Interviewer: The target is a plasmid stabilization system protein from Candidatus Gottesmanbacteria: MFRIVLRNNAKKFLQKLSRDQYLRFSTALHKLSVDPTGGDVKKLRGDLPGAYRLRVGKWRVLFIRKDDERCIDIITIEKRGDIY

The starting nanobody, numbered sequentially along the chain, is: EVQLLESGGGLVQPGGSLRLSCAASGRTSSINIMGWFRQAPGKGREFVATIDLEQDFTYYGDSVKGRFTISRDNSKNTAYLQMNSLRAEDTAVYYCAATPAGAPFEVTPSSFAYWGQGTQVTVSS

The predicted pose of the binder on its target:
């Protein structure tokens, strides 16, 4: 299982969510930790190695996958169309 | 095994404050997340607050945001719940919970491996 690490912007986003939306992200990130290719995951074009996005409703979760460390580094969570 | 012991419950007037403590003992180095749940008579367990001990990330239930604060000591063996601006609907048995594994956002009772026996909080005039 991959360890989920949250950067500050992701922490602030998650802390503002209602219980229902928080559970939605918690479930999605848990599934990602078990299988980082599962869910609505796409590799980001032209970016640094290991950069991906996960779609959760109208939001995109930008993350770096570090297979050697078995870590998923959550950079930010933004509305779709704001992440390249 | 991990054992959890809650303390600090009691009777308090509306608008008052109370601080709960949960001391973990046993194989505590394996605990990643600690949290608080509560249960009023005839209701299911309601999520109150959780803290990821590694990242110090906290999340609160909607009904307690802005009034309750979860924290932990430097040893990561004790979690605290500071309860301010207490209301009658906060009356419940409060349970400490902990888990060695999970995502940093555990908010469901089924995700927690260890549970305390509970401490009663009563908010009454």
């Amino acid at each position: 299982m991959f360890r989920i690490v949250l950067r500050n912007n992701a922490k602030k986003f998650l802390q503002k969510l209602s219980r229902d939306q928080y559970l939605r992200f918690s479930t999605a990130l848990h599934k990602l930790s078990v299988d980082p290719t599962g869910g609505d995951v796409k590799k980001l074009r032209g970016d640094l190695p290991g950069a991906y996005r996960l779609r959760v409703g109208k939001w995109r979760v930008l993350f770096i996958r570090k297979d050697d460390e078995r870590c998923i580094d959550i950079i930010t969570i933004e509305k779709r169309g704001d992440i390249y | 095994e991990v054992q959890l012991l809650e303390s600090g419950g009691g009777l308090v007037q509306p608008g008052g404050s109370l601080r709960l403590s949960c001391a973990a003992s046993g194989r505590t180095s394996s605990i990643n997340i600690m949290g608080w749940f509560r249960q009023a008579p005839g209701k299911g367990r309601e999520f109150v607050a959780t803290i990821d001990l590694e990242q110090d990330f906290t999340y609160y239930g909607d009904s307690v945001k802005g009034r309750f604060t979860i924290s932990r000591d430097n040893s990561k063996n004790t979690a605290y719940l500071q309860m301010n601006s207490l209301r009658a609907e906060d009356t419940a048995v409060y349970y400490c919970a902990a888990t060695p594994a999970g995502a940093p956002f555990e908010v469901t009772p089924s995700s927690f491996a260890y549970w305390g026996q509970g401490t009663q909080v009563t908010v009454s005039s």

All structures and binding effects here are computed, not measured.

What's the binding verdict on glutamate in place of the nanobody's Phe57, with leucine in place of its Tyr59?

Designer: Unfavorable: much weaker predicted binding, with no reliable pose. Both sit in the CDR2 loop. Phe57 lies against the target's Leu6, Lys11, Leu14, Gln15 and Tyr22, a largely nonpolar surface that probably suits a charge poorly. Tyr59 rests on the target's Gln15 and Tyr22 and hydrogen-bonds to the backbone of Leu17, Ser18 and Arg19, which leucine's side chain cannot do. The starting nanobody remains the working design.

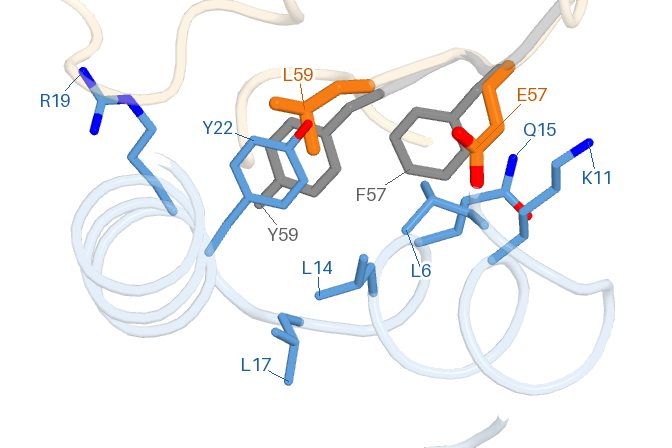
Glu57 and Leu59 overlaid on the earlier pose near target Leu14, Gln15 and Tyr22, with old side chains gray, new ones orange and target residues blue. Only one of the repeated predictions is pictured each time, with dashes for its possible hydrogen bonds; only those that persist from model to model count as bonds in the text.

Interviewer: How does aspartate in place of Gln55, with valine in place of Ala103, change binding?

Designer: It erodes predicted binding severely, leaving the placement uncertain. Gln55, in CDR2, hydrogen-bonds to the target's backbone at Ile4 and Leu6. Aspartate is shorter and cannot donate such bonds, which may be the trouble, though Ala103, in CDR3 against the target's His30, changes too.

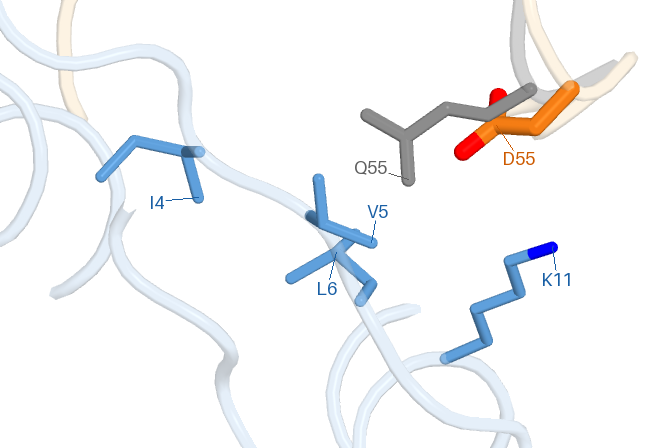
Asp55 overlaid on the earlier pose beside target Ile4, Val5 and Leu6.

Interviewer: Characterize the effect of tryptophan in place of Tyr59, with valine in place of Ala103.

Designer: Unfavorable: modelled binding suffers badly, and no dependable pose emerges. Tryptophan is aromatic but bulkier, and lacks the hydroxyl that presumably reaches the target's Leu17 to Arg19 loop. The valine could also contribute.

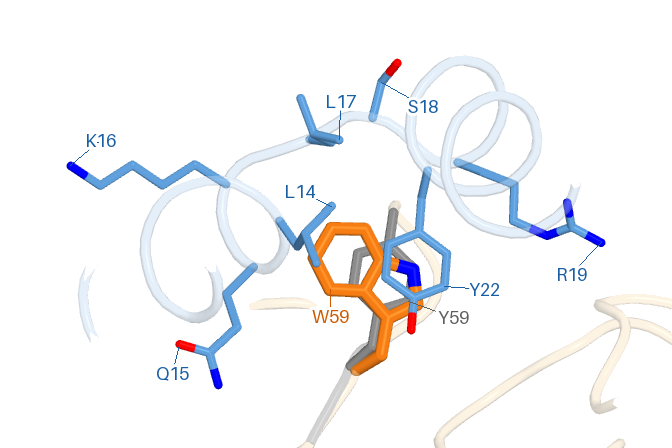
Trp59 overlaid on the earlier pose near target Leu17, Ser18 and Arg19.

Interviewer: What's the verdict on valine in place of Phe57 and phenylalanine in place of Tyr59?

Designer: Far weaker predicted binding, without a trustworthy pose. Both side chains are hydrophobic, but valine covers less of the surface around the target's Leu14, and phenylalanine keeps the ring at 59 while giving up its hydrogen bonding.

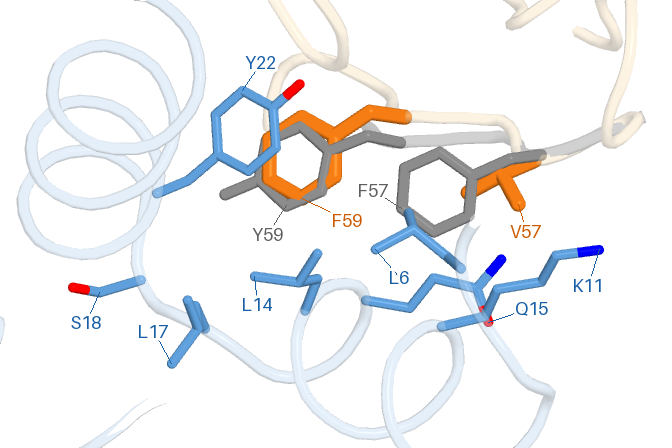
Val57 and Phe59 with target Leu6, Leu14, Gln15 and Tyr22.

Interviewer: What do tyrosines in place of both Gly102 and Phe105 do?

Designer: They erode predicted binding. In CDR3, Gly102 only grazes the target's Met1, whereas Tyr102 lies against Arg3. Phe105, however, nestles among the target's Leu6, Leu14, Tyr22, Ser26 and Leu29, with a backbone hydrogen bond to Ser26, and Tyr105 retains only Tyr22. That mostly nonpolar pocket may have no room for a hydroxyl, or Tyr102 may shift the loop.

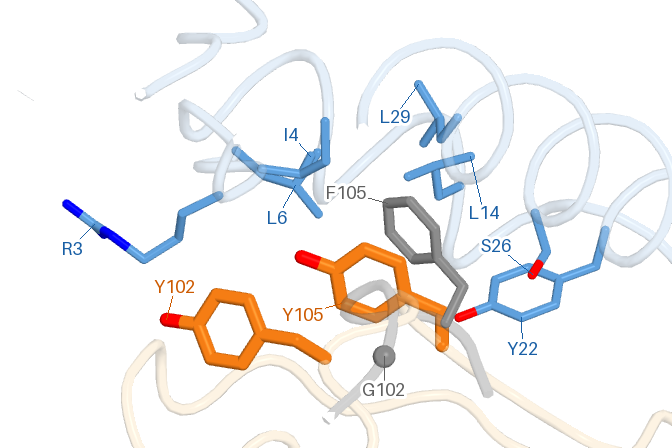
Tyr102 and Tyr105 with target Arg3, Leu6, Tyr22 and Leu29.

Interviewer: And the effect of leucine in place of Phe57, with tyrosine in place of Phe105?

Designer: Unfavorable: computed binding falls sharply, and the pose is unresolved. Both phenylalanines touch the target's Leu6, Leu14 and Tyr22, so the substitutions probably disturb one shared hydrophobic patch from two sides.

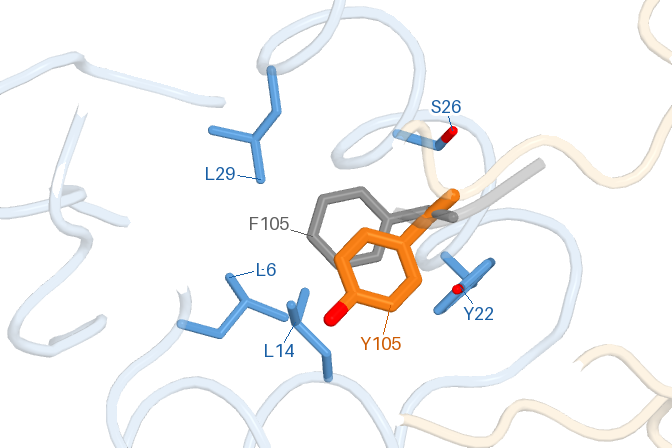
Tyr105 overlaid on the earlier pose among target Leu6, Leu14, Tyr22 and Leu29.

Interviewer: What's the verdict on histidine in place of Phe57, with valine in place of Ala103?

Designer: Much weaker predicted binding, with no settled placement. Histidine keeps a flat ring, but a smaller, more polar one, likely a poor match for the target's Leu6 and Leu14. The valine's share cannot be separated out.

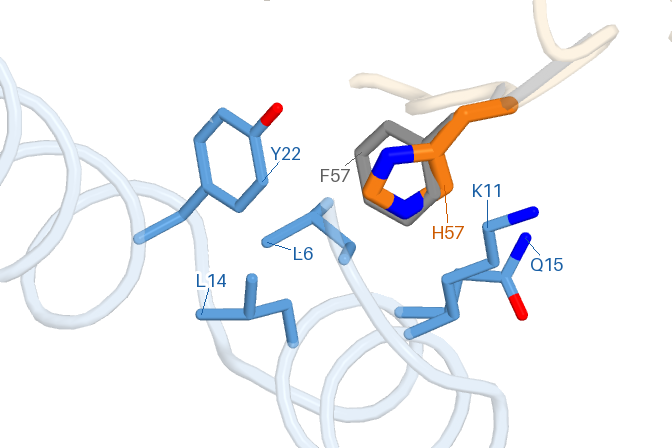
His57 overlaid on the earlier pose near target Leu6, Lys11 and Leu14.

Interviewer: How does serine in place of Tyr59, with aspartate in place of Phe105, change things?

Designer: It erodes predicted binding heavily, and no credible pose remains. Serine's hydroxyl is probably too close to its own backbone to reach where tyrosine's does, while aspartate brings a charge to the pocket by the target's Leu14 and Leu29.

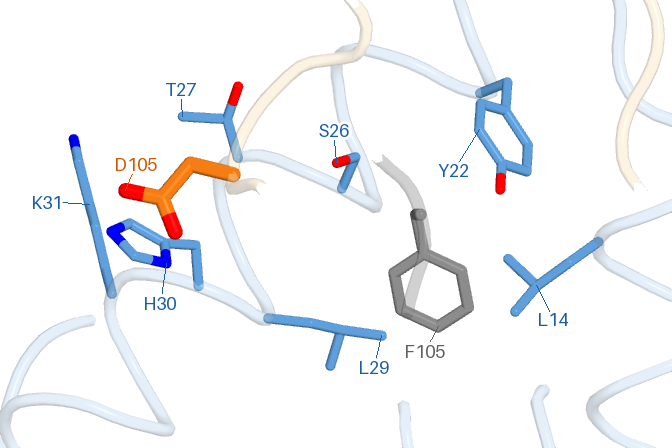
Asp105 overlaid on the earlier pose near target Tyr22, Ser26 and Leu29.

Interviewer: Characterize leucine in place of Phe57, with glycine in place of Val107.

Designer: Unfavorable: modelled binding suffers greatly, and the placement is unclear. Val107, in CDR3, leans on the target's Tyr22 and bonds through its backbone to Arg19. Glycine removes that side chain and may loosen the loop, while leucine lacks the broad flat face of Phe57.

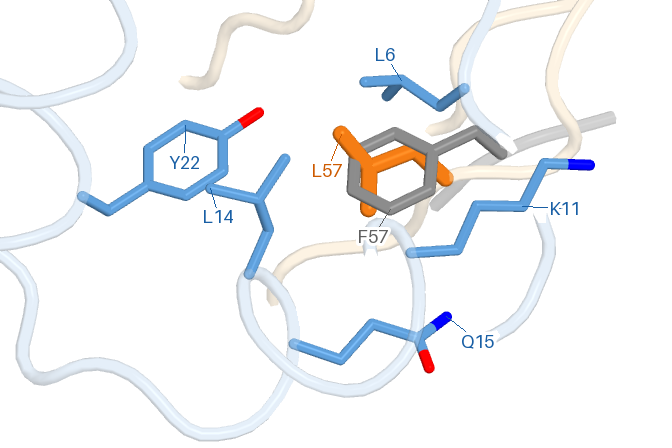
Leu57 with target Leu6, Leu14, Gln15 and Tyr22.

Interviewer: What's the verdict on leucine in place of Thr58 and serine in place of Phe105?

Designer: Far weaker predicted binding, with no reliable pose. Thr58, in CDR2, bonds to the target's Gln15 through its backbone, which leucine could in principle also do. The likelier cause is Ser105, too small to fill the hydrophobic pocket.

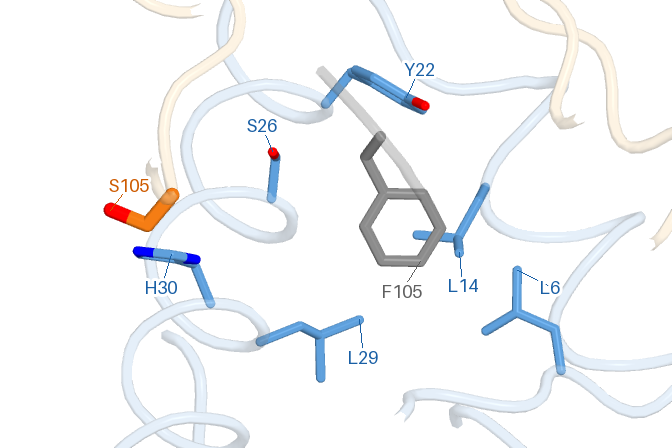
Ser105 overlaid on the earlier pose among target Leu6, Tyr22 and Leu29.

Interviewer: What does serine in place of Thr58, with tyrosine in place of Pro104, do?

Designer: It boosts predicted binding. Ser58 keeps the backbone bond to the target's Gln15. Pro104, in CDR3, touches only the target's Ile4, while Tyr104 lies against both Arg3 and Ile4 and hydrogen-bonds to the Ile4 backbone. That fuller grip on the target's strand plausibly explains the gain, even though Phe105 loses touch with the target's Leu14, but neither substitution is seen alone. This becomes the working design.

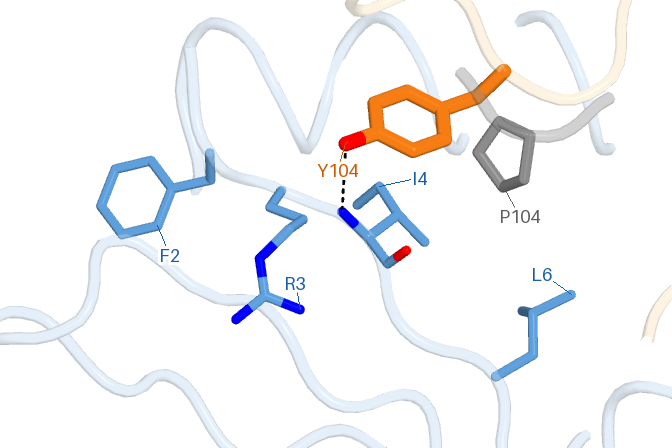
Tyr104 beside target Phe2, Arg3, Ile4 and Leu6.

Interviewer: Characterize asparagine in place of Tyr59, with arginine in place of Tyr104.

Designer: Unfavorable: predicted binding drops steeply, leaving no dependable pose. Asparagine can hydrogen-bond but lacks tyrosine's reach and ring. Arginine puts a positive charge near the target's Arg3, where repulsion is plausible.

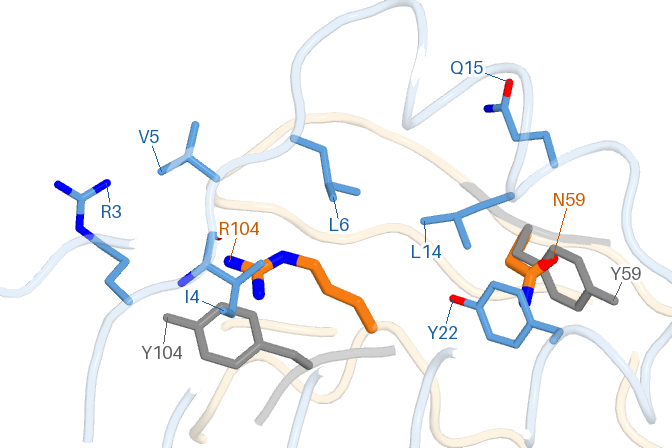
Asn59 and Arg104 overlaid on the earlier pose near target Arg3, Ile4, Gln15 and Tyr22.

Interviewer: What's the verdict on phenylalanine in place of Tyr59 and proline in place of Thr108?

Designer: Much weaker predicted binding, with the pose in doubt. Thr108, in CDR3, only brushes the target's Arg19 and Leu23, though proline could reshape the loop. Both designs with Phe59 fare badly, which suggests, without proving it, that the hydroxyl matters.

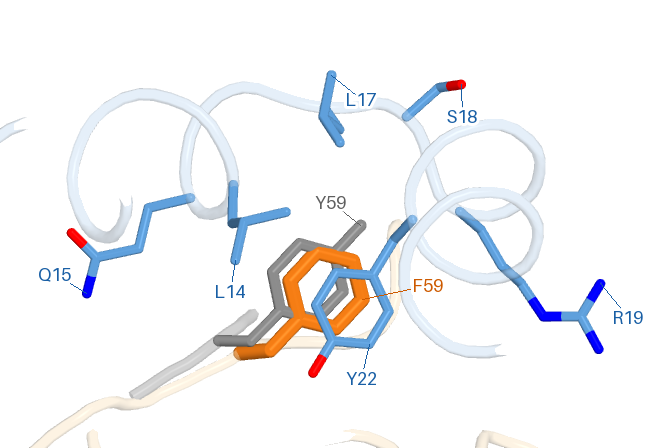
Phe59 near target Leu17, Ser18, Arg19 and Tyr22.

Interviewer: How does arginine in place of Tyr59, with leucine in place of Phe105, affect binding?

Designer: It erodes modelled binding severely, and no trustworthy pose forms. Arginine can donate hydrogen bonds, but it is flexible and would sit near the target's Arg19. Leucine may underfill the pocket where Phe105 now spans the target's Ile4, Leu6, Tyr22, Ser26 and Leu29.

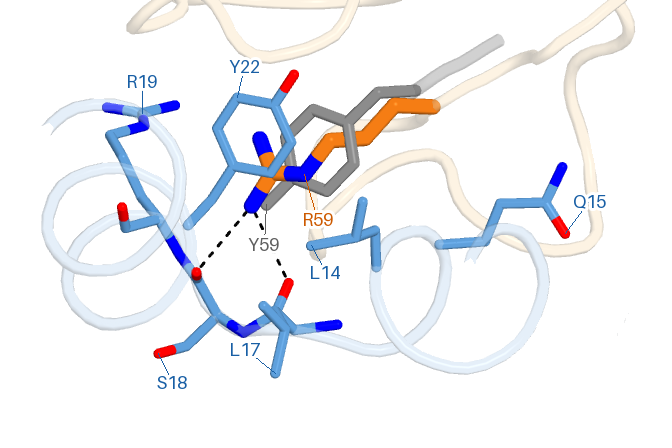
Arg59 near target Gln15, Arg19 and Tyr22.

Interviewer: And the effect of glycine in place of Phe57, with methionine in place of Gly102?

Designer: Unfavorable: computed binding suffers greatly, with no settled pose. Gly102 hardly meets the target, although its flexibility may matter. Losing the whole ring that covers the target's Leu6 and Leu14 is the simpler explanation.

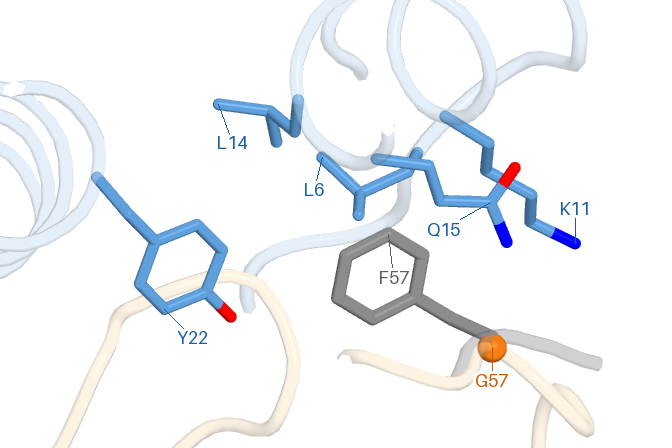
Gly57 overlaid on the earlier pose near target Leu6, Leu14 and Tyr22.

Interviewer: What's the verdict on lysine in place of Tyr59 and leucine in place of Tyr104?

Designer: Far weaker predicted binding, and an uncertain placement. Lysine offers no ring to rest on the target's Gln15 and Tyr22, and leucine's side chain cannot hydrogen-bond to the target's Ile4. Either loss could matter.

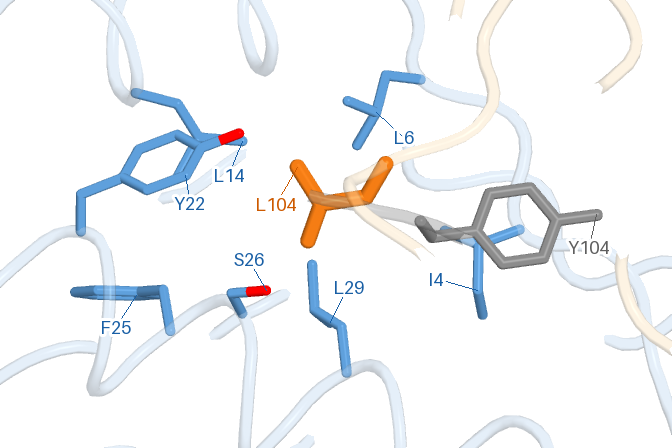
Leu104 with target Ile4, Leu6, Phe25 and Leu29.

Interviewer: What does isoleucine in place of Val107, with leucine in place of Thr108, do?

Designer: It boosts predicted binding. Ile107 keeps valine's contacts with the target's Tyr22 and Leu23, though the backbone bond to Arg19 goes. Leu108 settles against Leu23, which threonine only skims. Covering more of this nonpolar helix face probably outweighs the lost bond. The pair joins the working design.

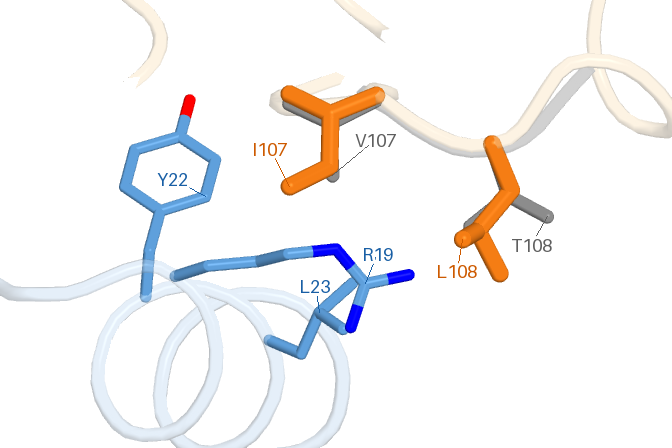
Ile107 and Leu108 with target Arg19, Tyr22 and Leu23.

Interviewer: Characterize asparagine in place of Gln55, with proline in place of Ser110.

Designer: Favorable: predicted binding improves, and both substitutions carry forward. Asn55 keeps the hydrogen bonds to the target's Ile4 and Leu6 backbone and adds packing against Val5 and Leu6. It also restores a starting bond, absent in the working design, from its own backbone to the target's Lys11. The shorter amide seems to fit the strand more snugly, and unlike aspartate it can still donate hydrogen bonds. Neither residue at 110 makes lasting contact, so any help from proline would be indirect, perhaps by stiffening CDR3.

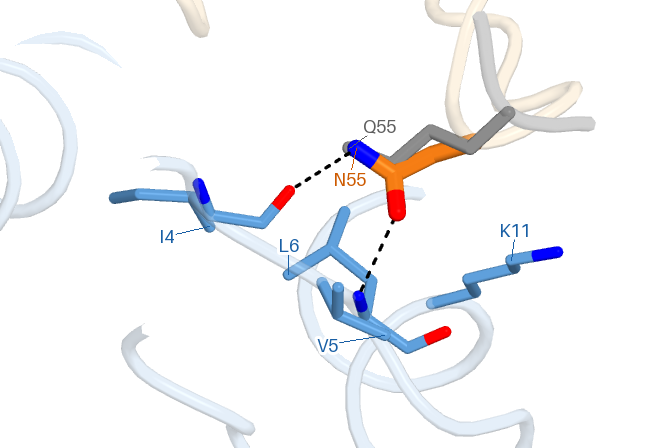
Asn55 beside target Ile4, Val5, Leu6 and Lys11.

Interviewer: What's the verdict on valine in place of Ala103 and glutamine in place of Glu106?

Designer: Indifferent: no real change in predicted binding, so the working design stands. Neither alanine nor valine at 103 now has a steady target contact, and Gln106 merely brushes the target's Ser26, where glutamate holds no contact. This hints that the earlier losses with Val103 come from its partner substitutions, although the surrounding loop has since changed.

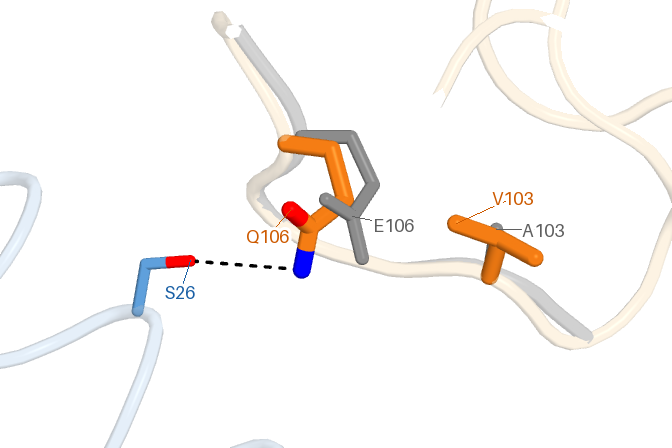
Val103 and Gln106 with target Ser26.

Interviewer: Which design comes out best overall?

Designer: The one carrying Asn55, Ser58, Tyr104, Ile107, Leu108 and Pro110. It is predicted to bind far better than the start, with a confidently modelled interface: EVQLLESGGGLVQPGGSLRLSCAASGRTSSINIMGWFRQAPGKGREFVATIDLENDFSYYGDSVKGRFTISRDNSKNTAYLQMNSLRAEDTAVYYCAATPAGAYFEILPPSFAYWGQGTQVTVSS

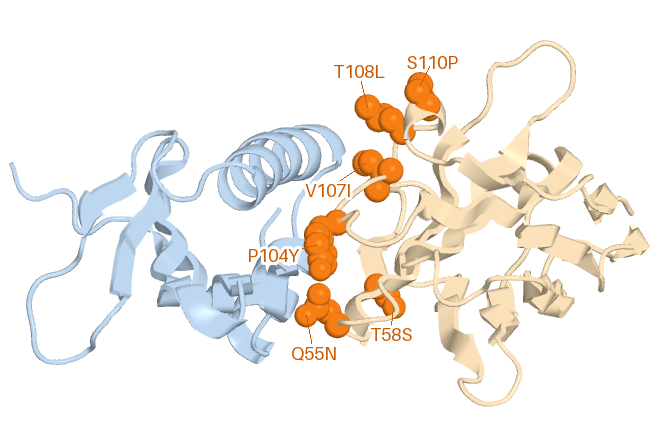
The whole final complex, with the target pale blue, the nanobody pale orange and the side chains that differ from the start as orange spheres.

Interviewer: What does this target want from a binder?

Designer: The predictions favor an aromatic core of Phe57, Tyr59 and Phe105. The phenylalanines cover the target's hydrophobic patch around Leu6, Leu14 and Tyr22, while the tyrosine adds hydrogen bonds to the backbone of its Leu17 to Arg19 loop. The nanobody's Ser58 and framework Lys65 lend support, bonding to the target's Gln15 and Leu17.

Around that core, they favor a short neutral amide at 55 and tyrosine at 104, both bonding to the backbone of the target's strand around Ile4, and branched hydrophobic side chains at 107 and 108 over its Leu23.

They argue against negative charge at 55, arginine or leucine at 104, glycine at 107 and, above all, replacing the core rings. Substitutions always come in pairs, so individual blame is an inference, but every design that alters 57, 59 or 105 is predicted to bind worse, even when the difference at that position is a single hydroxyl.